# Substitutions in a nanobody against a Rhizobium/Agrobacterium response regulator

The target is a response regulator with CheY-like receiver, AAA-type ATPase and DNA-binding domains, from the Rhizobium/Agrobacterium group.

Target sequence (possibly a single domain): MPTILILEDEPFIALDIETVLEECGQRSFVTLSTGSDALSWLKENSPSAAIVDPRLSDGVCTAVARHLVDSDIPFIVYSGETESVSELEPAFAEGHLLMKPASPEQLVEAVETALYGSDRRRKSGT

Starting nanobody, numbered sequentially: QVQLQESGGGLVQAGGSLRLSCAASGRTSSINIVGWFRQAPGTEREFVAAIDVDDGSTYYADSVKGRFTISIDKAKNTVYLQMNSLKPEDTAVYYCAARTQDPGYQTTLYWGQGTQVTVSS

This is the structural model for those sequences.
């Protein structure tokens, strides 16, 4: 069962993400609201994918982004801002940018791409 | 584990009111959010309203703001959705959901069986 790390400091946005993903079959979530808690968790755990709001109550989560890249953990950058993410930290450019608010279909597609790549849609042989 | 039991659905005329209840039982101490969702035939389940169990903060979908009110009776482990000024577009199965988080930050969603709300014109 893949575990998805959700890093989001608005609890109702986190609920929305969890609900949408559960409906499509994802059932293991770890949800954290600060970059410092996420970094502590990542030192002892490895999610299959992450959904990251780059700006949290404790600041921009640059160290989390670097860890995800260094550990080859695929991630989605779930942001209300387009341009400043990669300027803040180049590691964010390695994630898949998804703009808030995303439709359920956009969120599911982004997560499935992160977990399985794009081969589910183009699969001609398994 | 958590069990949720919805009640209060039924048939009502447009402009009328209904009050839904969601009673939680089982290991309820880890519930941090309770919400209501609805699904009409041929549509995806949509968010209606939610309440933070600890601080009482509420959030509503735009389509129900000003007409619906979510509240909690912690002593009864029951969350209510007061639905006023009902419209035919509010016709759906309404589901209660509880979000739990354990000390390892793992979250789990629990769902009730749903209760039908039908608003006739």
């Amino acid at each position: 069962m893949p575990t998805i790390l959700i890093l989001e400091d608005e609890p109702f946005i986190a609920l929305d993400i969890e609900t949408v993903l559960e409906e499509c079959g994802q059932r293991s979530f770890v949800t954290l609201s600060t970059g410092s808690d996420a970094l502590s968790w990542l030192k002892e755990n490895s999610p299959s994918a992450a959904i990251v709001d780059p700006r949290l109550s404790d600041g921009v989560c640059t160290a989390v982004a670097r860890h995800l890249v260094d550990s080859d953990i695929p991630f989605i950058v779930y942001s209300g801002e387009t341009e400043s993410v990669s300027e803040l930290e180049p590691a964010f450019a390695e994630g898949h940018l998804l703009m808030k608010p995303a439709s359920p279909e956009q969120l599911v597609e982004a997560v499935e791409t992160a977990l399985y790549g794009s081969d589910r849609r183009r699969k001609s042989g398994t | 584990q958590v069990q949720l039991q919805e009640s209060g659905g039924g048939l009502v005329q447009a402009g009328g009111s209904l009050r839904l209840s969601c009673a939680a039982s089982g290991r309820t101490s880890s519930i941090n959010i309770v919400g209501w969702f609805r699904q009409a035939p041929g549509t995806e389940r949509e968010f209606v309203a939610a309440i933070d169990v600890d601080d009482g903060s509420t959030y509503y979908a735009d389509s129900v703001k000003g007409r619906f009110t979510i509240s909690i009776d912690k002593a009864k482990n029951t969350v209510y959705l007061q639905m006023n000024s009902l419209k035919p577009e509010d016709t759906a199965v309404y589901y209660c959901a509880a979000r739990t988080q354990d000390p390892g930050y793992q979250t789990t969603l629990y769902w009730g069986q749903g209760t039908q709300v039908t608003v006739s014109s």

All structures and binding outcomes described here come from computation, not from measurement.

## Mutant 1

What does T107R, in the binder's CDR3, do?

Result: Predicted affinity falls sharply. Binder Thr107 hydrogen-bonds to target Glu18 and pairs its backbone with that of target Phe29. With arginine, no reliable binding pose emerges. Although its charge complements Glu18, it may be too long to fit where the backbones meet.

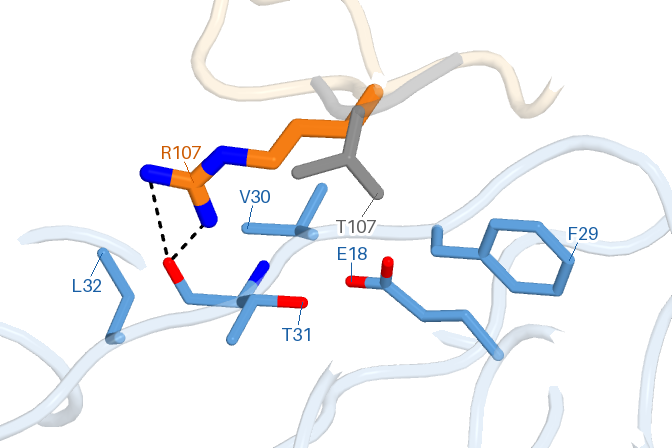
T107R, with the old side chain gray, the new one orange, and target Glu18 and Phe29 through Leu32 blue. These views use one predicted model apiece and draw its polar contacts as dashes; a bond that most other predictions lack is treated as absent in the text.

## Mutant 2

How does Y59F in CDR2 fare alongside T107L and L109K in CDR3?

Result: The combination is predicted to be very damaging. In the running best, binder Tyr59 rests on target Phe12, Thr107 bonds to target Glu18 and Phe29, and Leu109 lies against target Glu18, Thr19 and Glu22. The mutant cannot be placed with confidence, and no single substitution can be blamed.

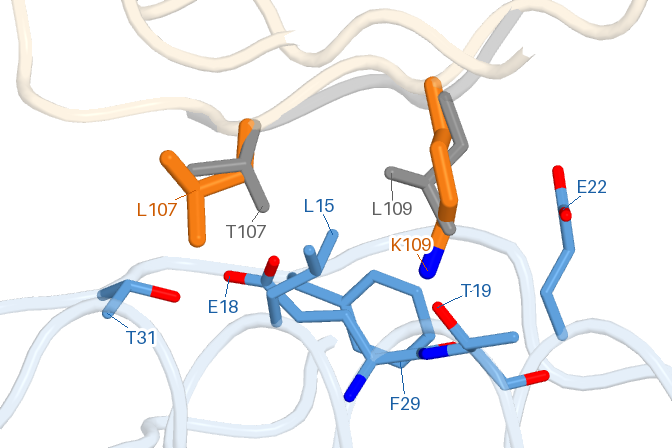
L109K and T107L, overlaid on the earlier pose, near target Glu18, Thr19, Glu22 and Phe29.

## Mutant 3

What happens with T107S?

Result: This is a poorer predicted binder. Serine keeps the bonds to target Glu18 and Phe29 and adds one to target Thr31, while binder Arg99 loses its packing on target Leu15. Threonine's branched shape may matter more here than extra hydrogen bonding.

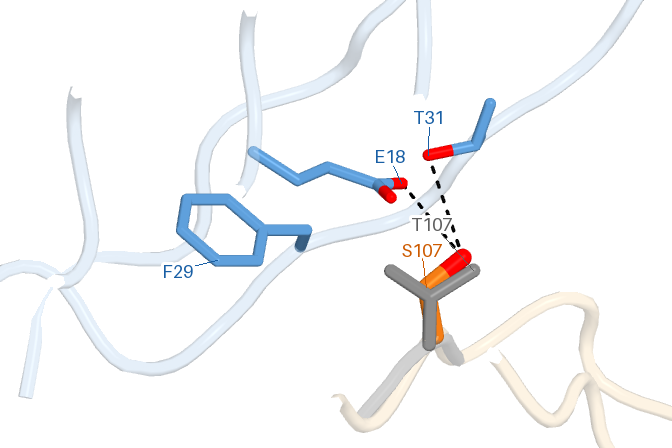
T107S beside target Glu18, Phe29 and Thr31.

## Mutant 4

How does the complex respond to A50Q in CDR2?

Result: The substitution is predicted to destabilize it severely. Binder Ala50 sits against the ring of target Phe12, whereas the mutant has no dependable pose. A longer, polar side chain probably suits this close hydrophobic contact poorly.

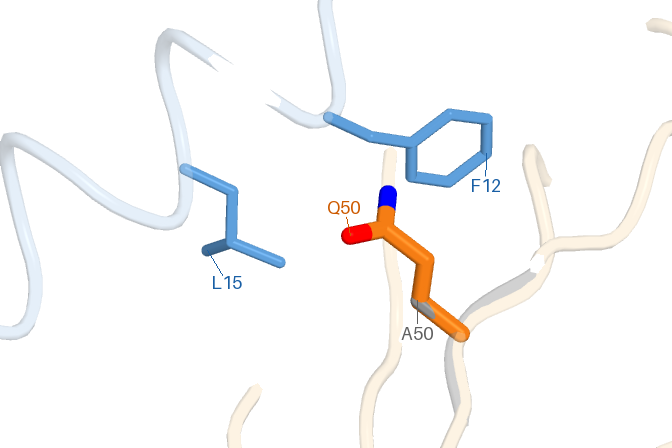
A50Q, superimposed on the earlier pose, with target Phe12 and Leu15.

## Mutant 5

What is the effect of Y105M in CDR3?

Result: It is expected to reduce affinity greatly. Binder Tyr105 makes a backbone hydrogen bond with target Thr31 and packs against target Leu32; methionine only grazes target Val30. Binder Arg99 also loses packing on target Leu15 and Glu18, and Gln106 its bond to target Phe29, although Tyr59 and Thr107 gain packing on target Pro11 and Phe29, respectively. The cost may lie in disturbed pairing with the target strand more than in the missing ring.

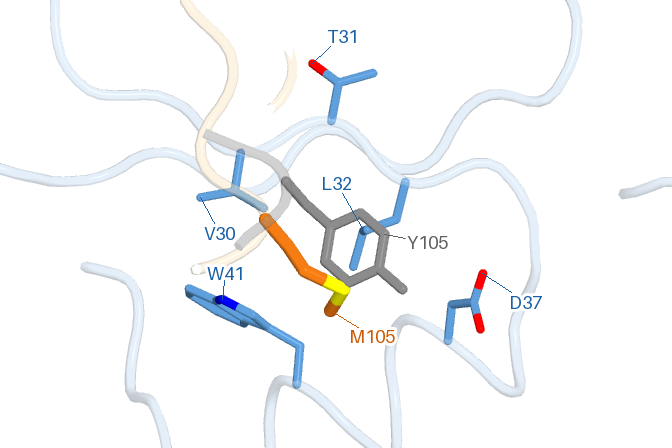
Y105M with target Val30, Thr31, Leu32, Asp37 and Trp41.

## Mutant 6

What does L109I change in CDR3?

Result: It is predicted to be tolerated, with no clear gain, and is not kept. Isoleucine retains leucine's packing on target Glu18 and Thr19 but loses Glu22, which suggests that this last contact is dispensable.

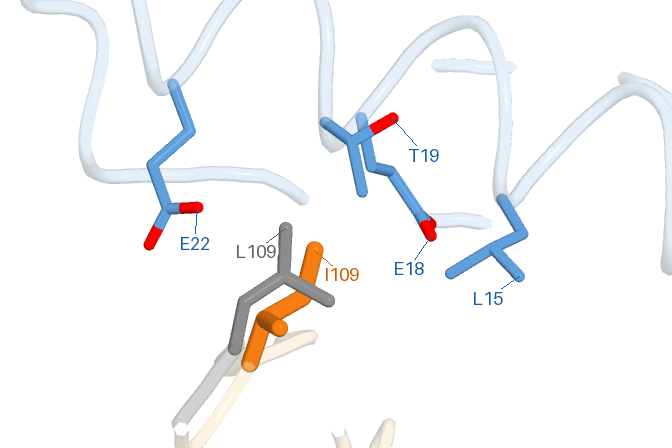
L109I against target Leu15, Glu18, Thr19 and Glu22.

## Mutant 7

How does D52L in CDR2 fare?

Result: Predicted affinity rises, and this mutant becomes the running best. Binder Asp52 hardly reaches target Phe12, while leucine packs against both target Pro11 and Phe12. These nonpolar rings probably favor a hydrocarbon neighbor over a carboxylate, which is costly to shield from water. The gain comes even though binder Gln106 loses its bond to the target Phe29 backbone.

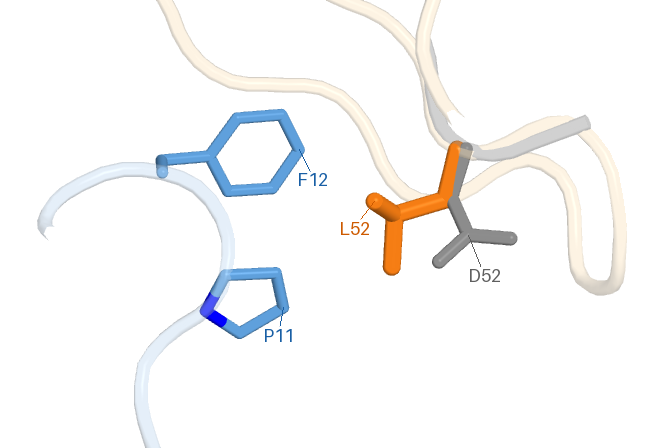
D52L next to target Pro11 and Phe12.

## Mutant 8

What follows from L109P?

Result: The mutant is a much poorer predicted binder. Proline keeps leucine's contacts with target Glu18, Thr19 and Glu22 and adds Phe29, so the contacts do not explain the drop. Its constrained backbone and missing amide hydrogen may strain CDR3.

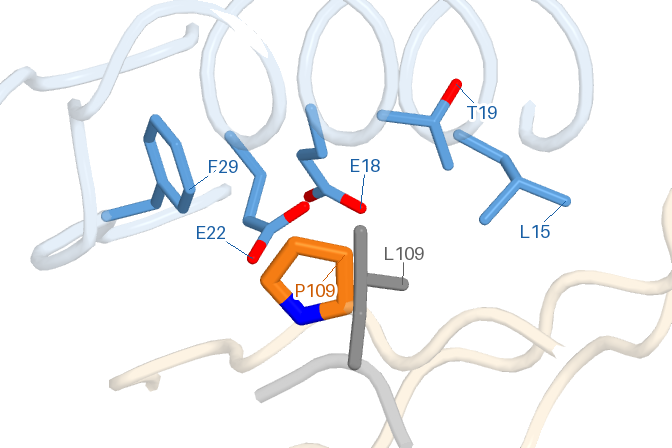
L109P with target Leu15, Glu18, Thr19, Glu22 and Phe29.

## Mutant 9

What happens when L52F in CDR2 joins R99N and Q101Y in CDR3?

Result: Predicted affinity falls steeply. In the running best, binder Leu52 covers target Pro11 and Phe12, Arg99 packs on target Leu15 and forms a salt bridge with Glu18, and Gln101 bonds to the target Thr31 backbone. The mutant yields no trustworthy pose. Neutral asparagine cannot make the salt bridge, but its effect cannot be separated from those of the new aromatic rings.

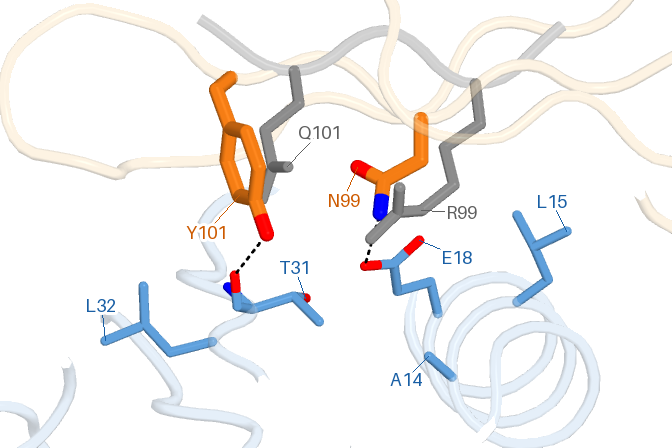
R99N and Q101Y with target Ala14, Leu15, Glu18, Thr31 and Leu32.

## Mutant 10

How does Q106L in CDR3 affect binding?

Result: It is expected to reduce affinity. Binder Gln106 lies against target Val30 in the running best, while leucine contacts target Ser28 instead. Neighboring binder Thr107 also loses its hydrogen bond to target Glu18. A small polar serine may be a poorer packing partner than valine, though the cause is uncertain.

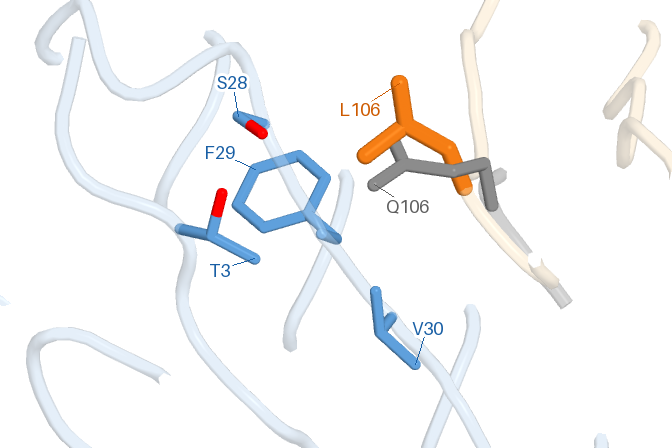
Q106L near target Thr3, Ser28, Phe29 and Val30.

## Mutant 11

What does I51Y do in CDR2?

Result: Predicted affinity is essentially unchanged, and the running best stands. Binder Ile51 only brushes target Phe12, and tyrosine makes no lasting target contact, so this side chain seems to contribute little to the interface.

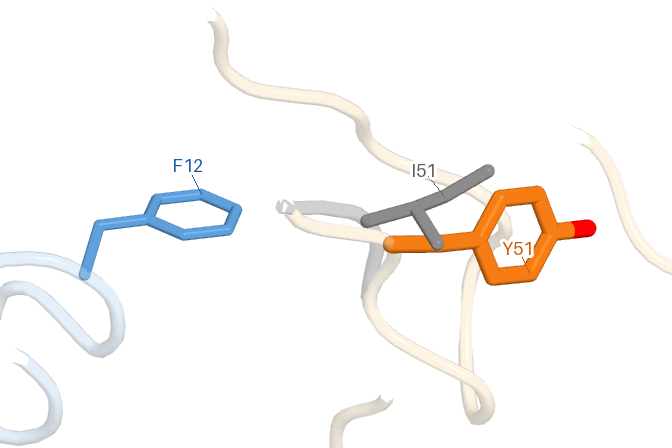
I51Y with target Phe12.

## Mutant 12

What comes of combining I33P in CDR1 with G104D and Y105F in CDR3?

Result: Together they are predicted to destabilize the complex strongly. Binder Ile33 packs on target Pro11 and Leu15, but proline keeps only Leu15. Gly104 skims target Val30 and Trp41, and aspartate only Trp41. Phe105 preserves tyrosine's contacts with target Thr31 and Leu32. Lost Pro11 packing, a stiffer CDR1 or the added charge could each contribute.

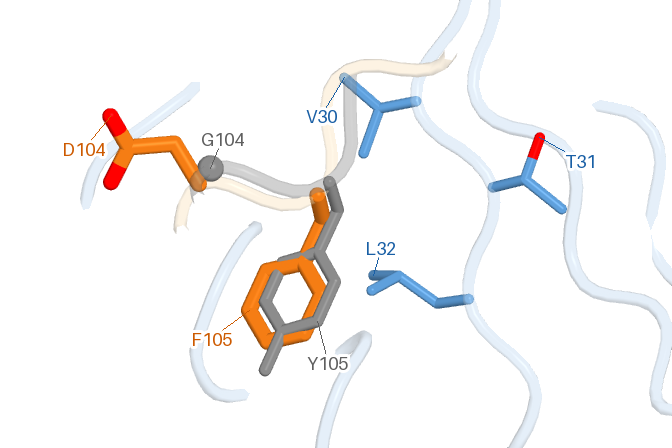
Y105F and G104D beside target Val30, Thr31 and Leu32.

## Mutant 13

How do the adjacent CDR2 substitutions A50L, I51V and L52Y fare?

Result: They are predicted to be highly damaging. Beforehand, binder Ala50 and Leu52 both press on target Phe12, with Leu52 also on Pro11 and Ile51 at the margin. Afterward, no convincing pose is found. Larger side chains at 50 and 52 may crowd this patch, but neither substitution is tested alone.

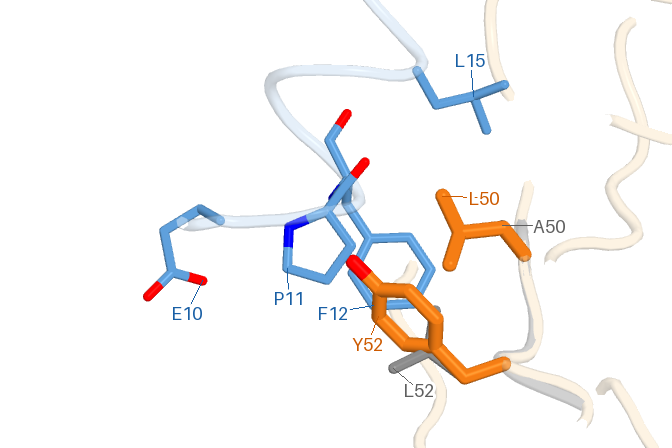
A50L and L52Y, laid over the earlier pose, with target Glu10, Pro11, Phe12 and Leu15.

## Mutant 14

What is the joint effect of T100V, G104Y and Y105G in CDR3?

Result: The set is predicted to be advantageous, and all three substitutions enter the running best. Binder position 100 makes no steady target contact before or after. Tyr104 lightly touches target Leu32 as well as Val30 and Trp41. Gly105 gives up packing on target Leu32 but keeps the backbone bond to Thr31.

Nearby, binder Gln106 regains its bond to the target Phe29 backbone, while Thr107 loses its bond to target Glu18. Moving the flexible glycine may help the loop settle along the strand, although no substitution can be credited individually.

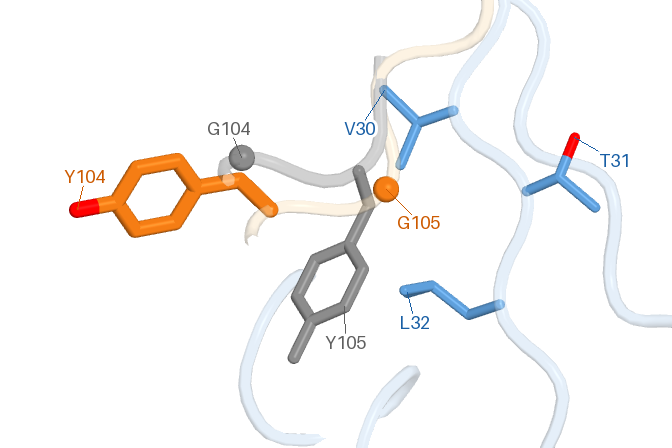
Y105G and G104Y beside target Val30, Thr31 and Leu32.

## Mutant 15

What happens with Q106Y?

Result: Predicted affinity stays about level, so glutamine is retained. Tyrosine exchanges the hydrogen bond to the target Phe29 backbone for packing on target Val30, apparently an even trade.

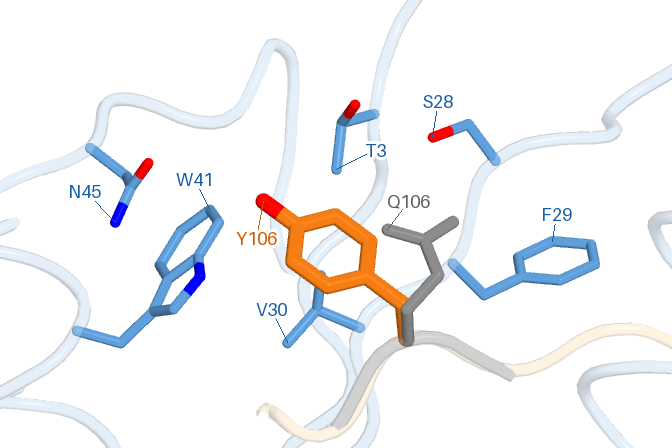
Q106Y among target Ser28, Phe29, Val30 and Trp41.

## Mutant 16

How does T107V compare with the running best?

Result: It is expected to enhance affinity and is carried forward. Both residues pack on target Glu18 and pair with the target Phe29 backbone, so the contacts alone do not explain the gain. Binder Thr107 no longer hydrogen-bonds to Glu18 in this background, and valine may help by removing an unpaired hydroxyl while keeping the branched shape.

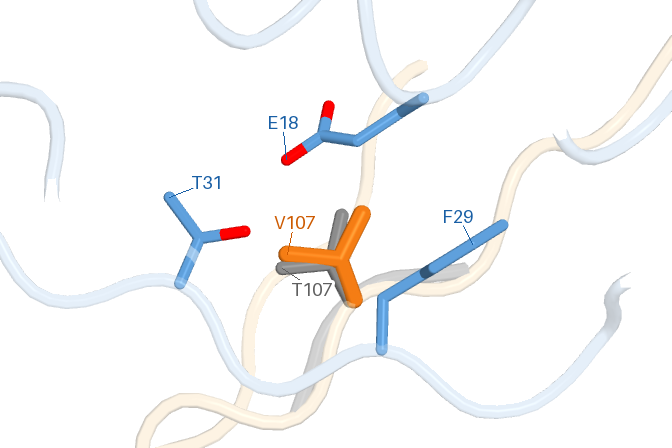
T107V with target Glu18, Phe29 and Thr31.

## Which design is best overall?

Mutant 16, carrying D52L, T100V, G104Y, Y105G and T107V, is a far better predicted binder than the start, and its interface is modelled with confidence.

Final sequence: QVQLQESGGGLVQAGGSLRLSCAASGRTSSINIVGWFRQAPGTEREFVAAILVDDGSTYYADSVKGRFTISIDKAKNTVYLQMNSLKPEDTAVYYCAARVQDPYGQVTLYWGQGTQVTVSS

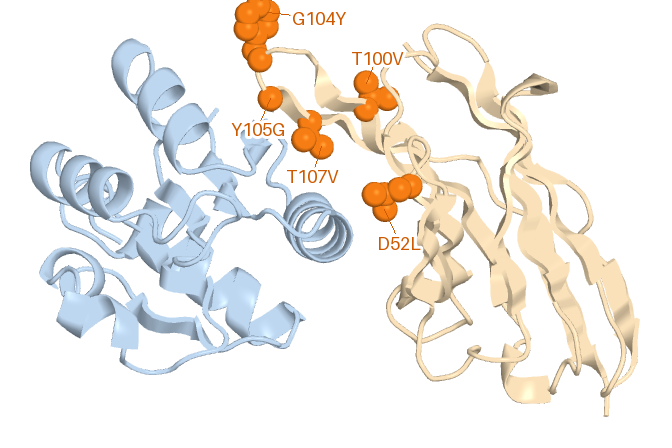
The final complex, with the target pale blue, the binder pale orange and side chains that differ from the start as orange spheres.

## What does this target want from a binder?

Around target Pro11 and Phe12, the predictions favor nonpolar packing: leucine at binder position 52 and a small alanine at 50, flanked by Ile33 and Tyr59.

Along the target helix, the favored design keeps binder Arg99 salt-bridged to target Glu18, and an aliphatic leucine at 109, where isoleucine also serves. In the binder framework, Phe37 and Trp111 cover target Thr19, Trp111 bonds to target Glu22, and Arg45 pairs with target Glu23. These framework positions are untested, and positions 33, 59, 99 and 101 are varied only in combinations.

At the target strand, the predictions favor backbone pairing from binder positions 105 and 107 to target Thr31 and Phe29, supported by binder Gln101 and Gln106. Position 107 suits a small, beta-branched side chain, with valine preferred in the final loop. Glycine serves at 105 in the company of Val100 and Tyr104.

The predictions argue against arginine or serine at 107, glutamine at 50, aspartate at 52, methionine at 105, leucine at 106 and proline at 109. As Ser107 and Pro109 show, an added contact need not raise predicted affinity.